User: The target is a head decoration protein from Rhodospirillales, possibly just one domain of it, and the binder is a nanobody.

Target: MLDVQTYDPNELFTGSFPRHTQPMTIAAGQTLAALSVLGRETDTGALKLSDAGAADGSETPVAILLAATDTTGGAAQAPVYLAGCFNPELLVFGPGHDAATVKAAFLGTPMFLRAPL

Starting nanobody: QVQLQESGGGLVQAGGSLRLSCAASGSIFSRLEMGWYRQAPGKQRELVAHSRSDKNPGYADSVKGRFTISRDNAKNTVYLQMNSLKPEDTAVYYCNAIDFRDPDHIMIYWGQGTQVTVSS

The predicted pose of the binder on its target:
Amino acid sequence: MLDVQTYDPNELFTGSFPRHTQPMTIAAGQTLAALSVLGRETDTGALKLSDAGAADGSETPVAILLAATDTTGGAAQAPVYLAGCFNPELLVFGPGHDAATVKAAFLGTPMFLRAPL
Amino acid sequence: QVQLQESGGGLVQAGGSLRLSCAASGSIFSRLEMGWYRQAPGKQRELVAHSRSDKNPGYADSVKGRFTISRDNAKNTVYLQMNSLKPEDTAVYYCNAIDFRDPDHIMIYWGQGTQVTVSS
């Protein structure tokens, strides 16, 4: 018997993997949409939109931002996801990133990307 | 569930102005994170402006000083006032809403988009 499930393409979480959120420092000068994919500056530990062309460590995605965050007035803490299973179609990618590159960067971490079935 | 309907797009000469509207239905509007995005042909969708009722709005550097996002919670509507328009502002503009009410069921909604064309 076929087990048909109802899918909602608007649902962020596409799996039951537990979510872990944690406040982390967002680098100054950022204007970030909710669900932006973030990388971490090696020197400061601060997070910013992950740009695949960067050379400061933030080119590698490590986290997903919960809510829109504006740090043009200076660095600030904001909650980010460090674990979970997410619908990649709802994420905001920085330059040079897409679902495939971010999924590859998340291999071996508790961050997963899975499209709704 | 939330339904979003954009309006107010059109053809405008460089230097002109347009006001986009996005009417939201279905959910409690005051809890929605609202934003405007745009996508030009062959480009990735980019954030233009975002708003939450409890925070100052944010803007992309390319539109700062020219565009203003505002919201009217009584009308369940978010607006984008676009002034001093340039040909590079030509794009389909999308309204976006995120519903954070249930931390186990974060919902993200997009409108169908409205075309803005800025002629030189």

Where is the site?

Advisor: It consists mostly of target loops, around N10–F13, T31–A34 and L66–D70, with R19, L35 and L90 also involved. All structures and binding effects here are computed predictions, not experimental results. Numbering is sequential along each chain, without an antibody scheme. Each trial is compared with the template, the best design so far.

User: What does E33→I do in the nanobody?

Advisor: The modelled interface deteriorates sharply. In CDR1, E33 hydrogen-bonds to the backbone of target A68. An isoleucine side chain cannot do that, which may be why the variant has no reliable placement.

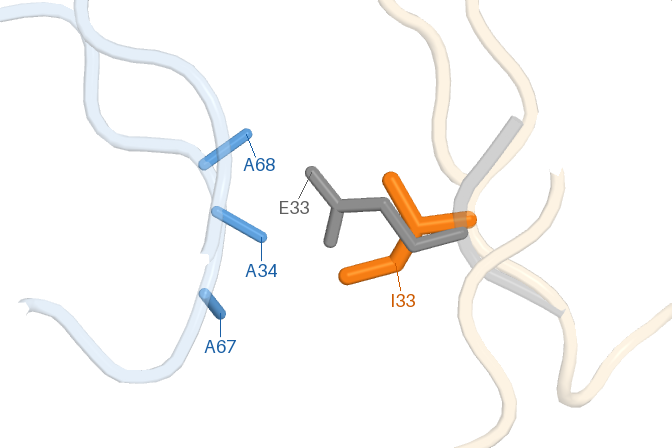
E33→I overlaid on the template's pose near target A34, A67 and A68, with the old side chain gray, the new one orange and target residues blue. Each close-up shows one of several predicted models, with close polar atoms joined by dashes; the text goes by what most predictions agree on, which may be fewer bonds.

User: And P103→G?

Advisor: The interface deteriorates in the model. P103, in CDR3, only grazes target F13 and R19, yet with glycine the binding position becomes uncertain. Proline's rigidity may help shape the loop.

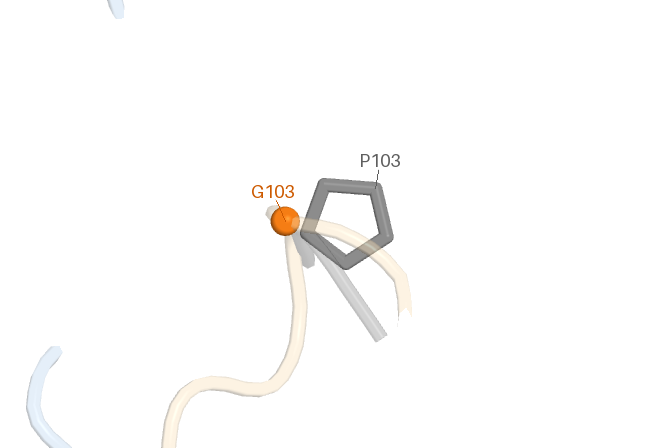
P103→G, with no target residue close enough to draw.

User: What about F100→I?

Advisor: The modelled interface improves greatly, and this becomes the template. Like phenylalanine, isoleucine at this CDR3 position rests against target L66 and A67, but the nanobody shifts. Its H50 leaves target A68 for L32 and a hydrogen bond to the T31 backbone. Framework Y37 and L47 leave target A33, and L47 reaches target V92. The smaller, branched side chain may allow a better seating.

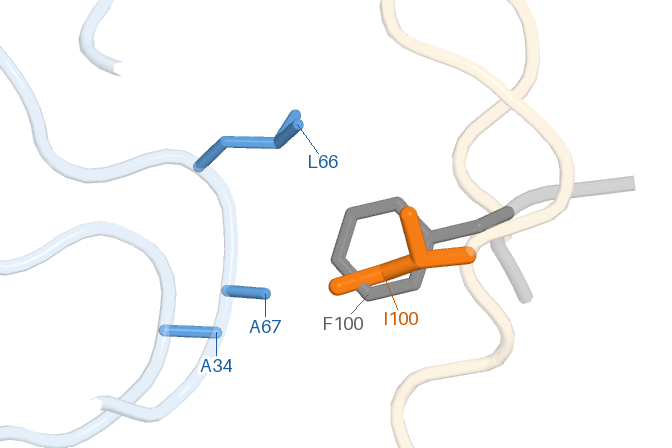
F100→I beside target A34, L66 and A67.

User: How does N56→K fare?

Advisor: There is a large predicted deterioration. In the template, CDR2's N56 hydrogen-bonds to target D70 and T72. Lysine finds no lasting contact, and neighboring K55 also loses target D70. Gains along CDR3 apparently do not compensate.

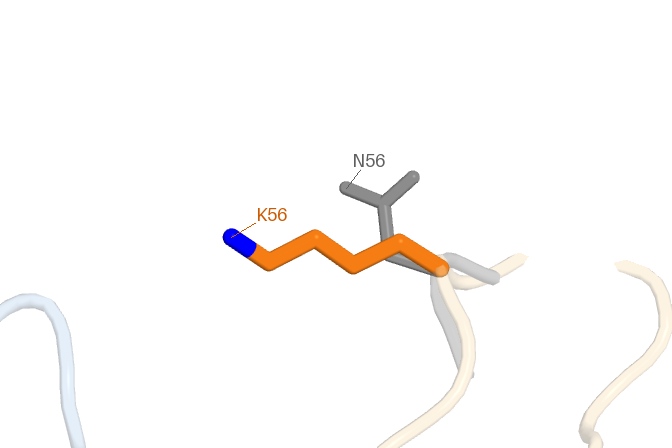
N56→K, with the old binder overlaid on the new pose and no target residue close enough to draw.

User: What about K55→V + N56→K + I106→V?

Advisor: The modelled interface improves, and all three changes enter the template. K55 touches only target D70, whereas V55 lies against A68, T69 and D70. K56 touches target D70 without asparagine's hydrogen bonds. In CDR3, V106 gives up target Y81 but keeps L12 and pairs with its backbone, while I108 gains backbone pairing with target N10. Lysine at 56 is thus tolerated in this company, though no single change can be credited.

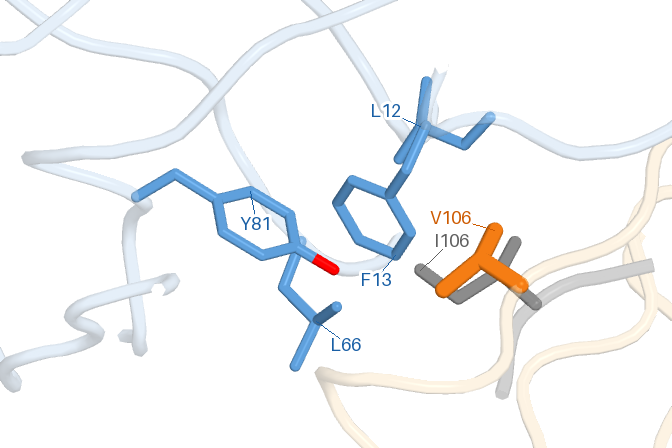
I106→V near target L12, F13, L66 and Y81.

User: And G58→V + I98→E + M107→A?

Advisor: Together they make the modelled interface deteriorate badly. In CDR2, V58 reaches target D70, where glycine only skims T31. In CDR3, E98 brings a charge near nonpolar target A34, and A107 retains little of methionine's contact with target N10 and E11. The nanobody shifts, and E33 loses its hydrogen bond to target A68. Any of these could contribute.

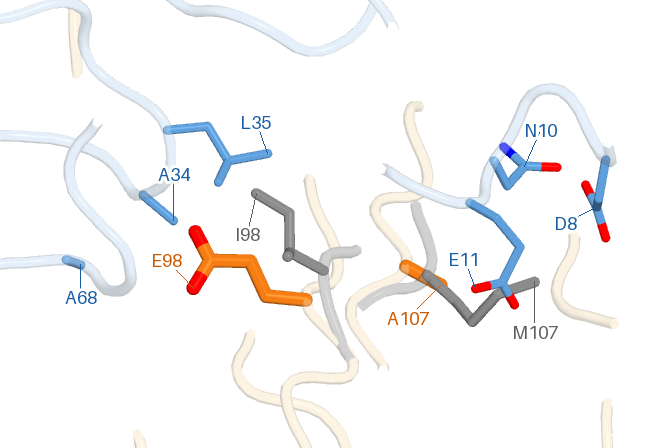
M107→A and I98→E near target D8, N10, E11, A34, L35 and A68.

User: What happens with R52→E?

Advisor: The predicted interface deteriorates steeply. Either residue at this CDR2 position touches target A68, and only E33's packing there is lost, so contacts explain little. Another negative charge near the binder's E33 may be unfavorable.

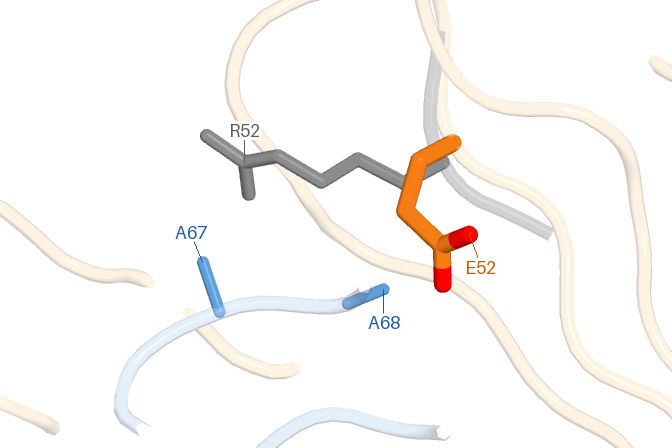
R52→E beside target A67 and A68.

User: And G58→R?

Advisor: It deteriorates the modelled interface. Arginine turns glycine's faint contact into a hydrogen bond with the target's T31 backbone and lies against T31 and L32. Other contacts appear too, but the binder's H50 loses target L32, perhaps crowded out.

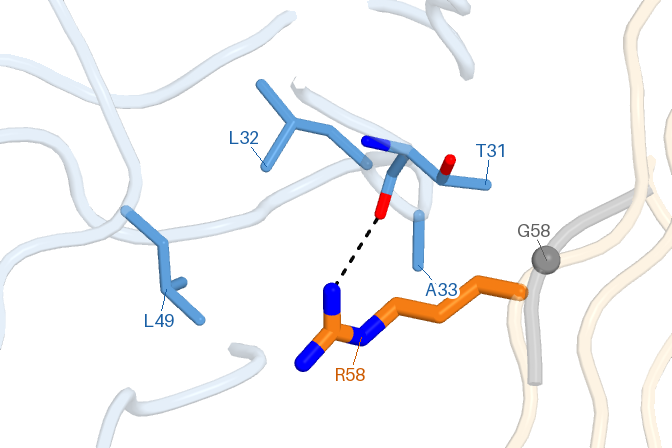
G58→R near target T31, L32, A33 and L49.

User: What does Y59→F do?

Advisor: The modelled interface is essentially unchanged, so the template stays. CDR2's Y59 hardly reaches target T31, and phenylalanine makes no steady contact. Although I108 loses a hydrogen bond to target N10, the tyrosine hydroxyl seems dispensable.

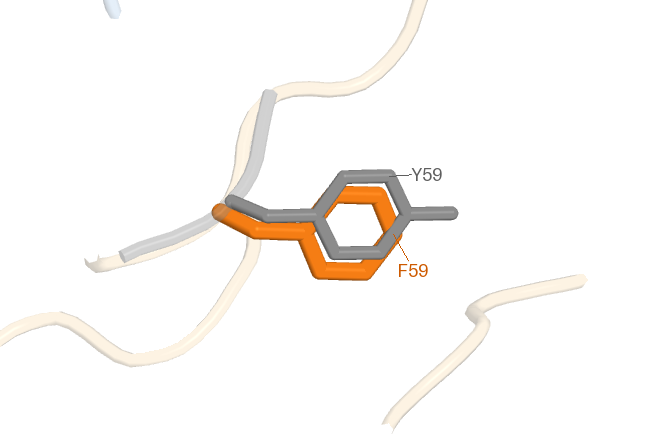
Y59→F, with no target residue within drawing range.

User: How about G58→D?

Advisor: The interface deteriorates strongly in the prediction. Unlike glycine, aspartate hydrogen-bonds to target T31 and presses against it, but H50 again loses target L32. That loss accompanies valine, arginine and aspartate alike, suggesting that position 58 is best left without a side chain.

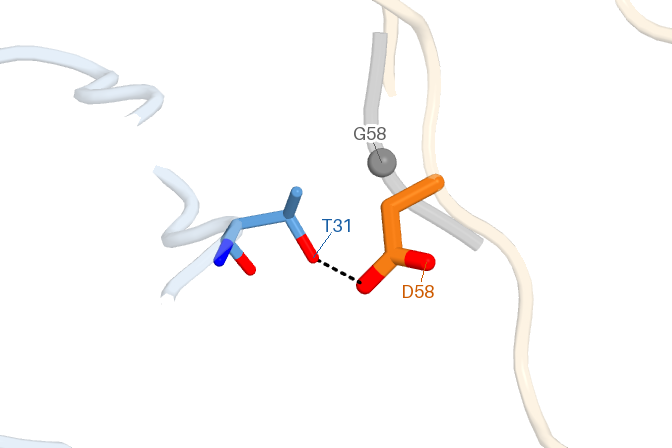
G58→D beside target T31.

User: What about K56→P + I108→L + Y109→M?

Advisor: The modelled interface deteriorates greatly. P56 still touches target D70. In CDR3, L108 keeps target L35 and L90 but loses L12 and the hydrogen bonds to N10. M109 lacks tyrosine's contact with target N10, and M107 lets go of it too. A new hydrogen bond from the binder's W110 to N10 seemingly cannot replace this grip, though the changes are not separated.

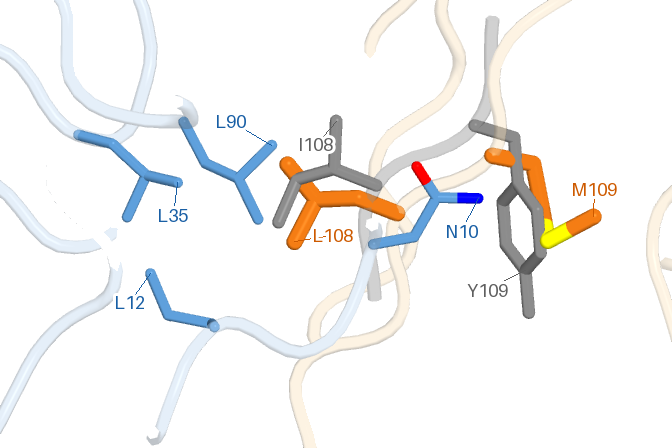
I108→L and Y109→M near target N10, L12, L35 and L90.

User: And D104→P + I108→L + Y109→V?

Advisor: A severe deterioration is predicted, with no dependable pose. Proline removes the charge behind D104's salt bridge to target R19, while the other changes replace residues that hold target N10. Their individual shares are unknown.

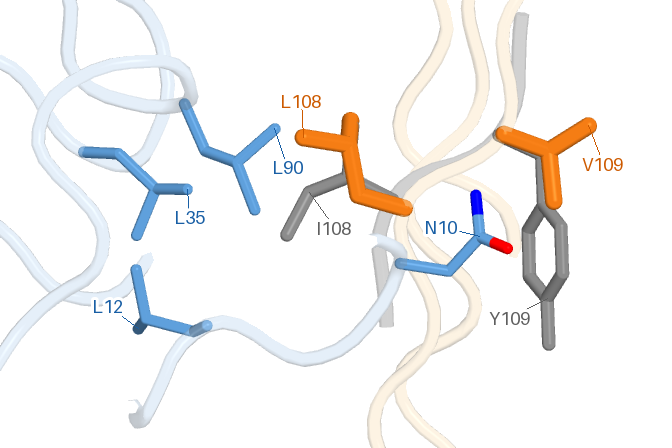
I108→L and Y109→V overlaid on the template's pose near target N10, L12, L35 and L90.

User: What comes of P57→Y?

Advisor: The modelled interface deteriorates sharply. Proline just brushes target T31, and tyrosine finds no stable partner. The binder's E33 and V55 lose packing against target A68, and K56 leaves target D70, so proline probably holds CDR2 in shape.

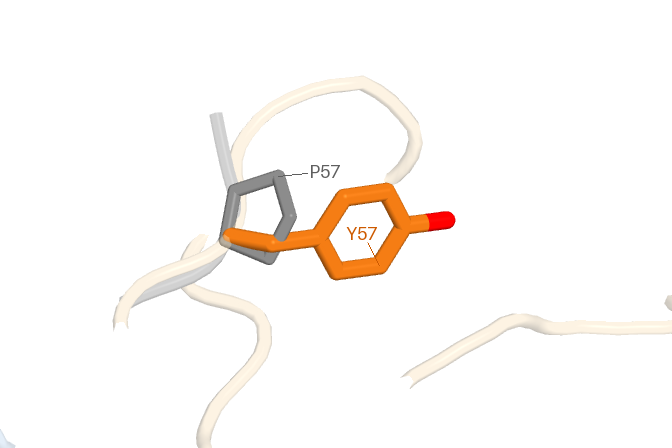
P57→Y, with the old binder overlaid on the new pose and no target residue near enough to show.

User: And E33→L?

Advisor: The predicted interface deteriorates heavily, and the nanobody cannot be placed with confidence. In this template, E33 hydrogen-bonds to the backbones of target A34 and A68. Leucine fares like isoleucine, pointing to a need for glutamate's polar tip.

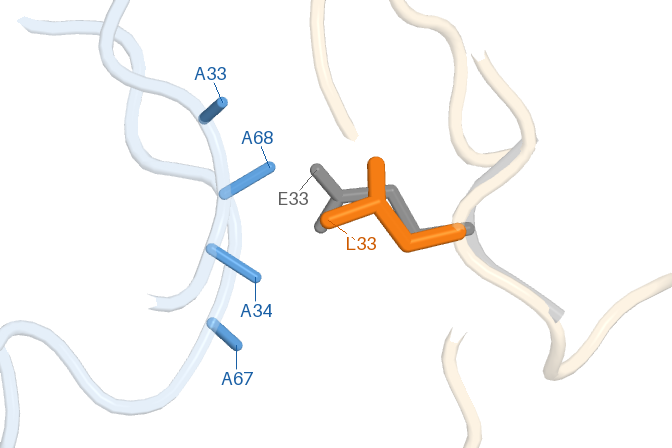
E33→L overlaid on the template's pose near target A33, A34, A67 and A68.

User: What does I108→V do?

Advisor: The modelled interface improves, and valine joins the template. It keeps the hydrogen bonds to target N10 and contact with L90, while giving up L12 and L35. The binder's I98 now settles against target A34 and L35, possibly because the shorter side chain leaves room.

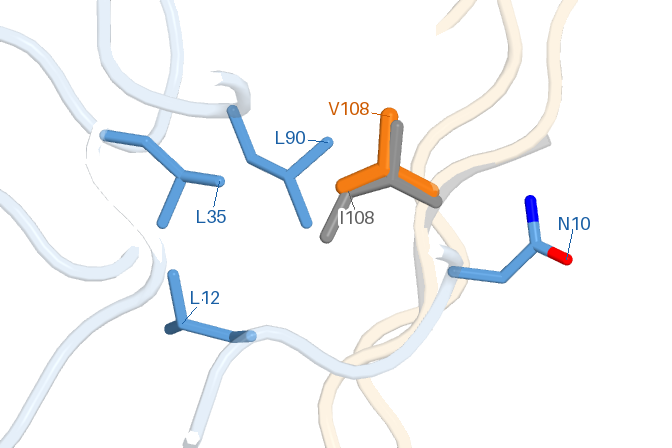
I108→V near target N10, L12, L35 and L90.

User: And V108→P?

Advisor: The modelled interface deteriorates drastically, leaving no trustworthy pose. V108 pairs its backbone with target N10. Proline lacks an amide hydrogen and restricts the backbone, which probably disrupts that pairing.

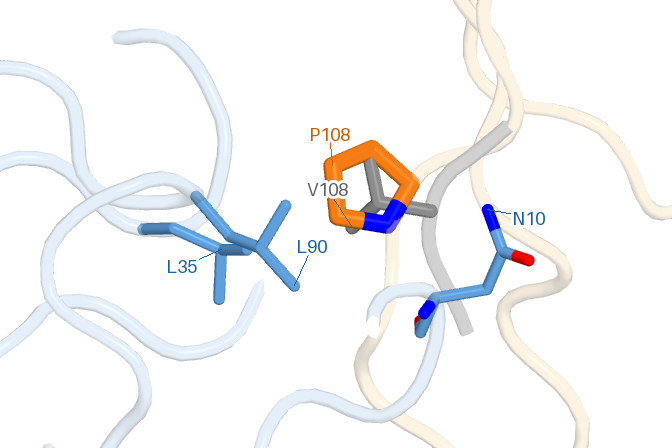
V108→P overlaid on the template's pose near target N10, L35 and L90.

User: Which design is best overall?

Advisor: The one carrying K55→V + N56→K + F100→I + I106→V + I108→V. Its interface is confidently predicted and greatly improved over the start.

Final nanobody: QVQLQESGGGLVQAGGSLRLSCAASGSIFSRLEMGWYRQAPGKQRELVAHSRSDVKPGYADSVKGRFTISRDNAKNTVYLQMNSLKPEDTAVYYCNAIDIRDPDHVMVYWGQGTQVTVSS

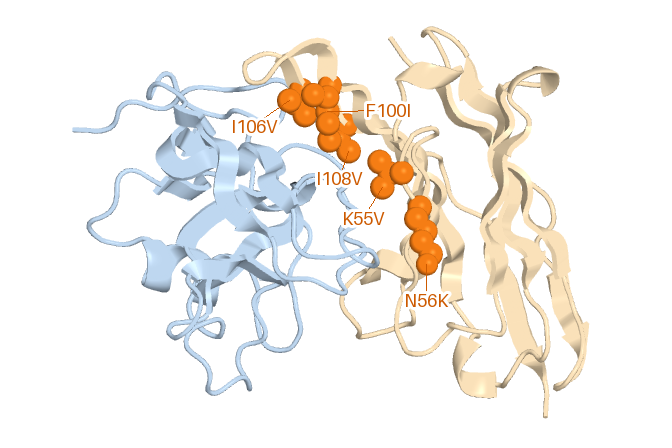
The whole final complex, with the target pale blue, the binder pale orange and side chains that differ from the start as orange spheres.

User: What does this target want from a binder?

Advisor: The predictions favor a CDR3 whose backbone pairs with target L12 and N10 through positions 106 and 108, supported by M107 and Y109. Compact, branched hydrophobic side chains suit this loop: I100 against target L66 and A67, V108 against L90, and I98 against A34 and L35. Acidic D104 meets target R19.

Elsewhere, they favor glutamate at binder position 33, bonding to the target's A34 and A68 backbones, with H50 on target L32 and R52 on target A68. V55 and K56 cover target A68–D70, though they are favored only as a set with V106.

They disfavor hydrophobic replacements for E33, glutamate at 52, side chains at 58, proline at 108, and replacing P57 or P103. Extra contacts at one position are no guarantee of a better modelled interface when a neighbor loses its own.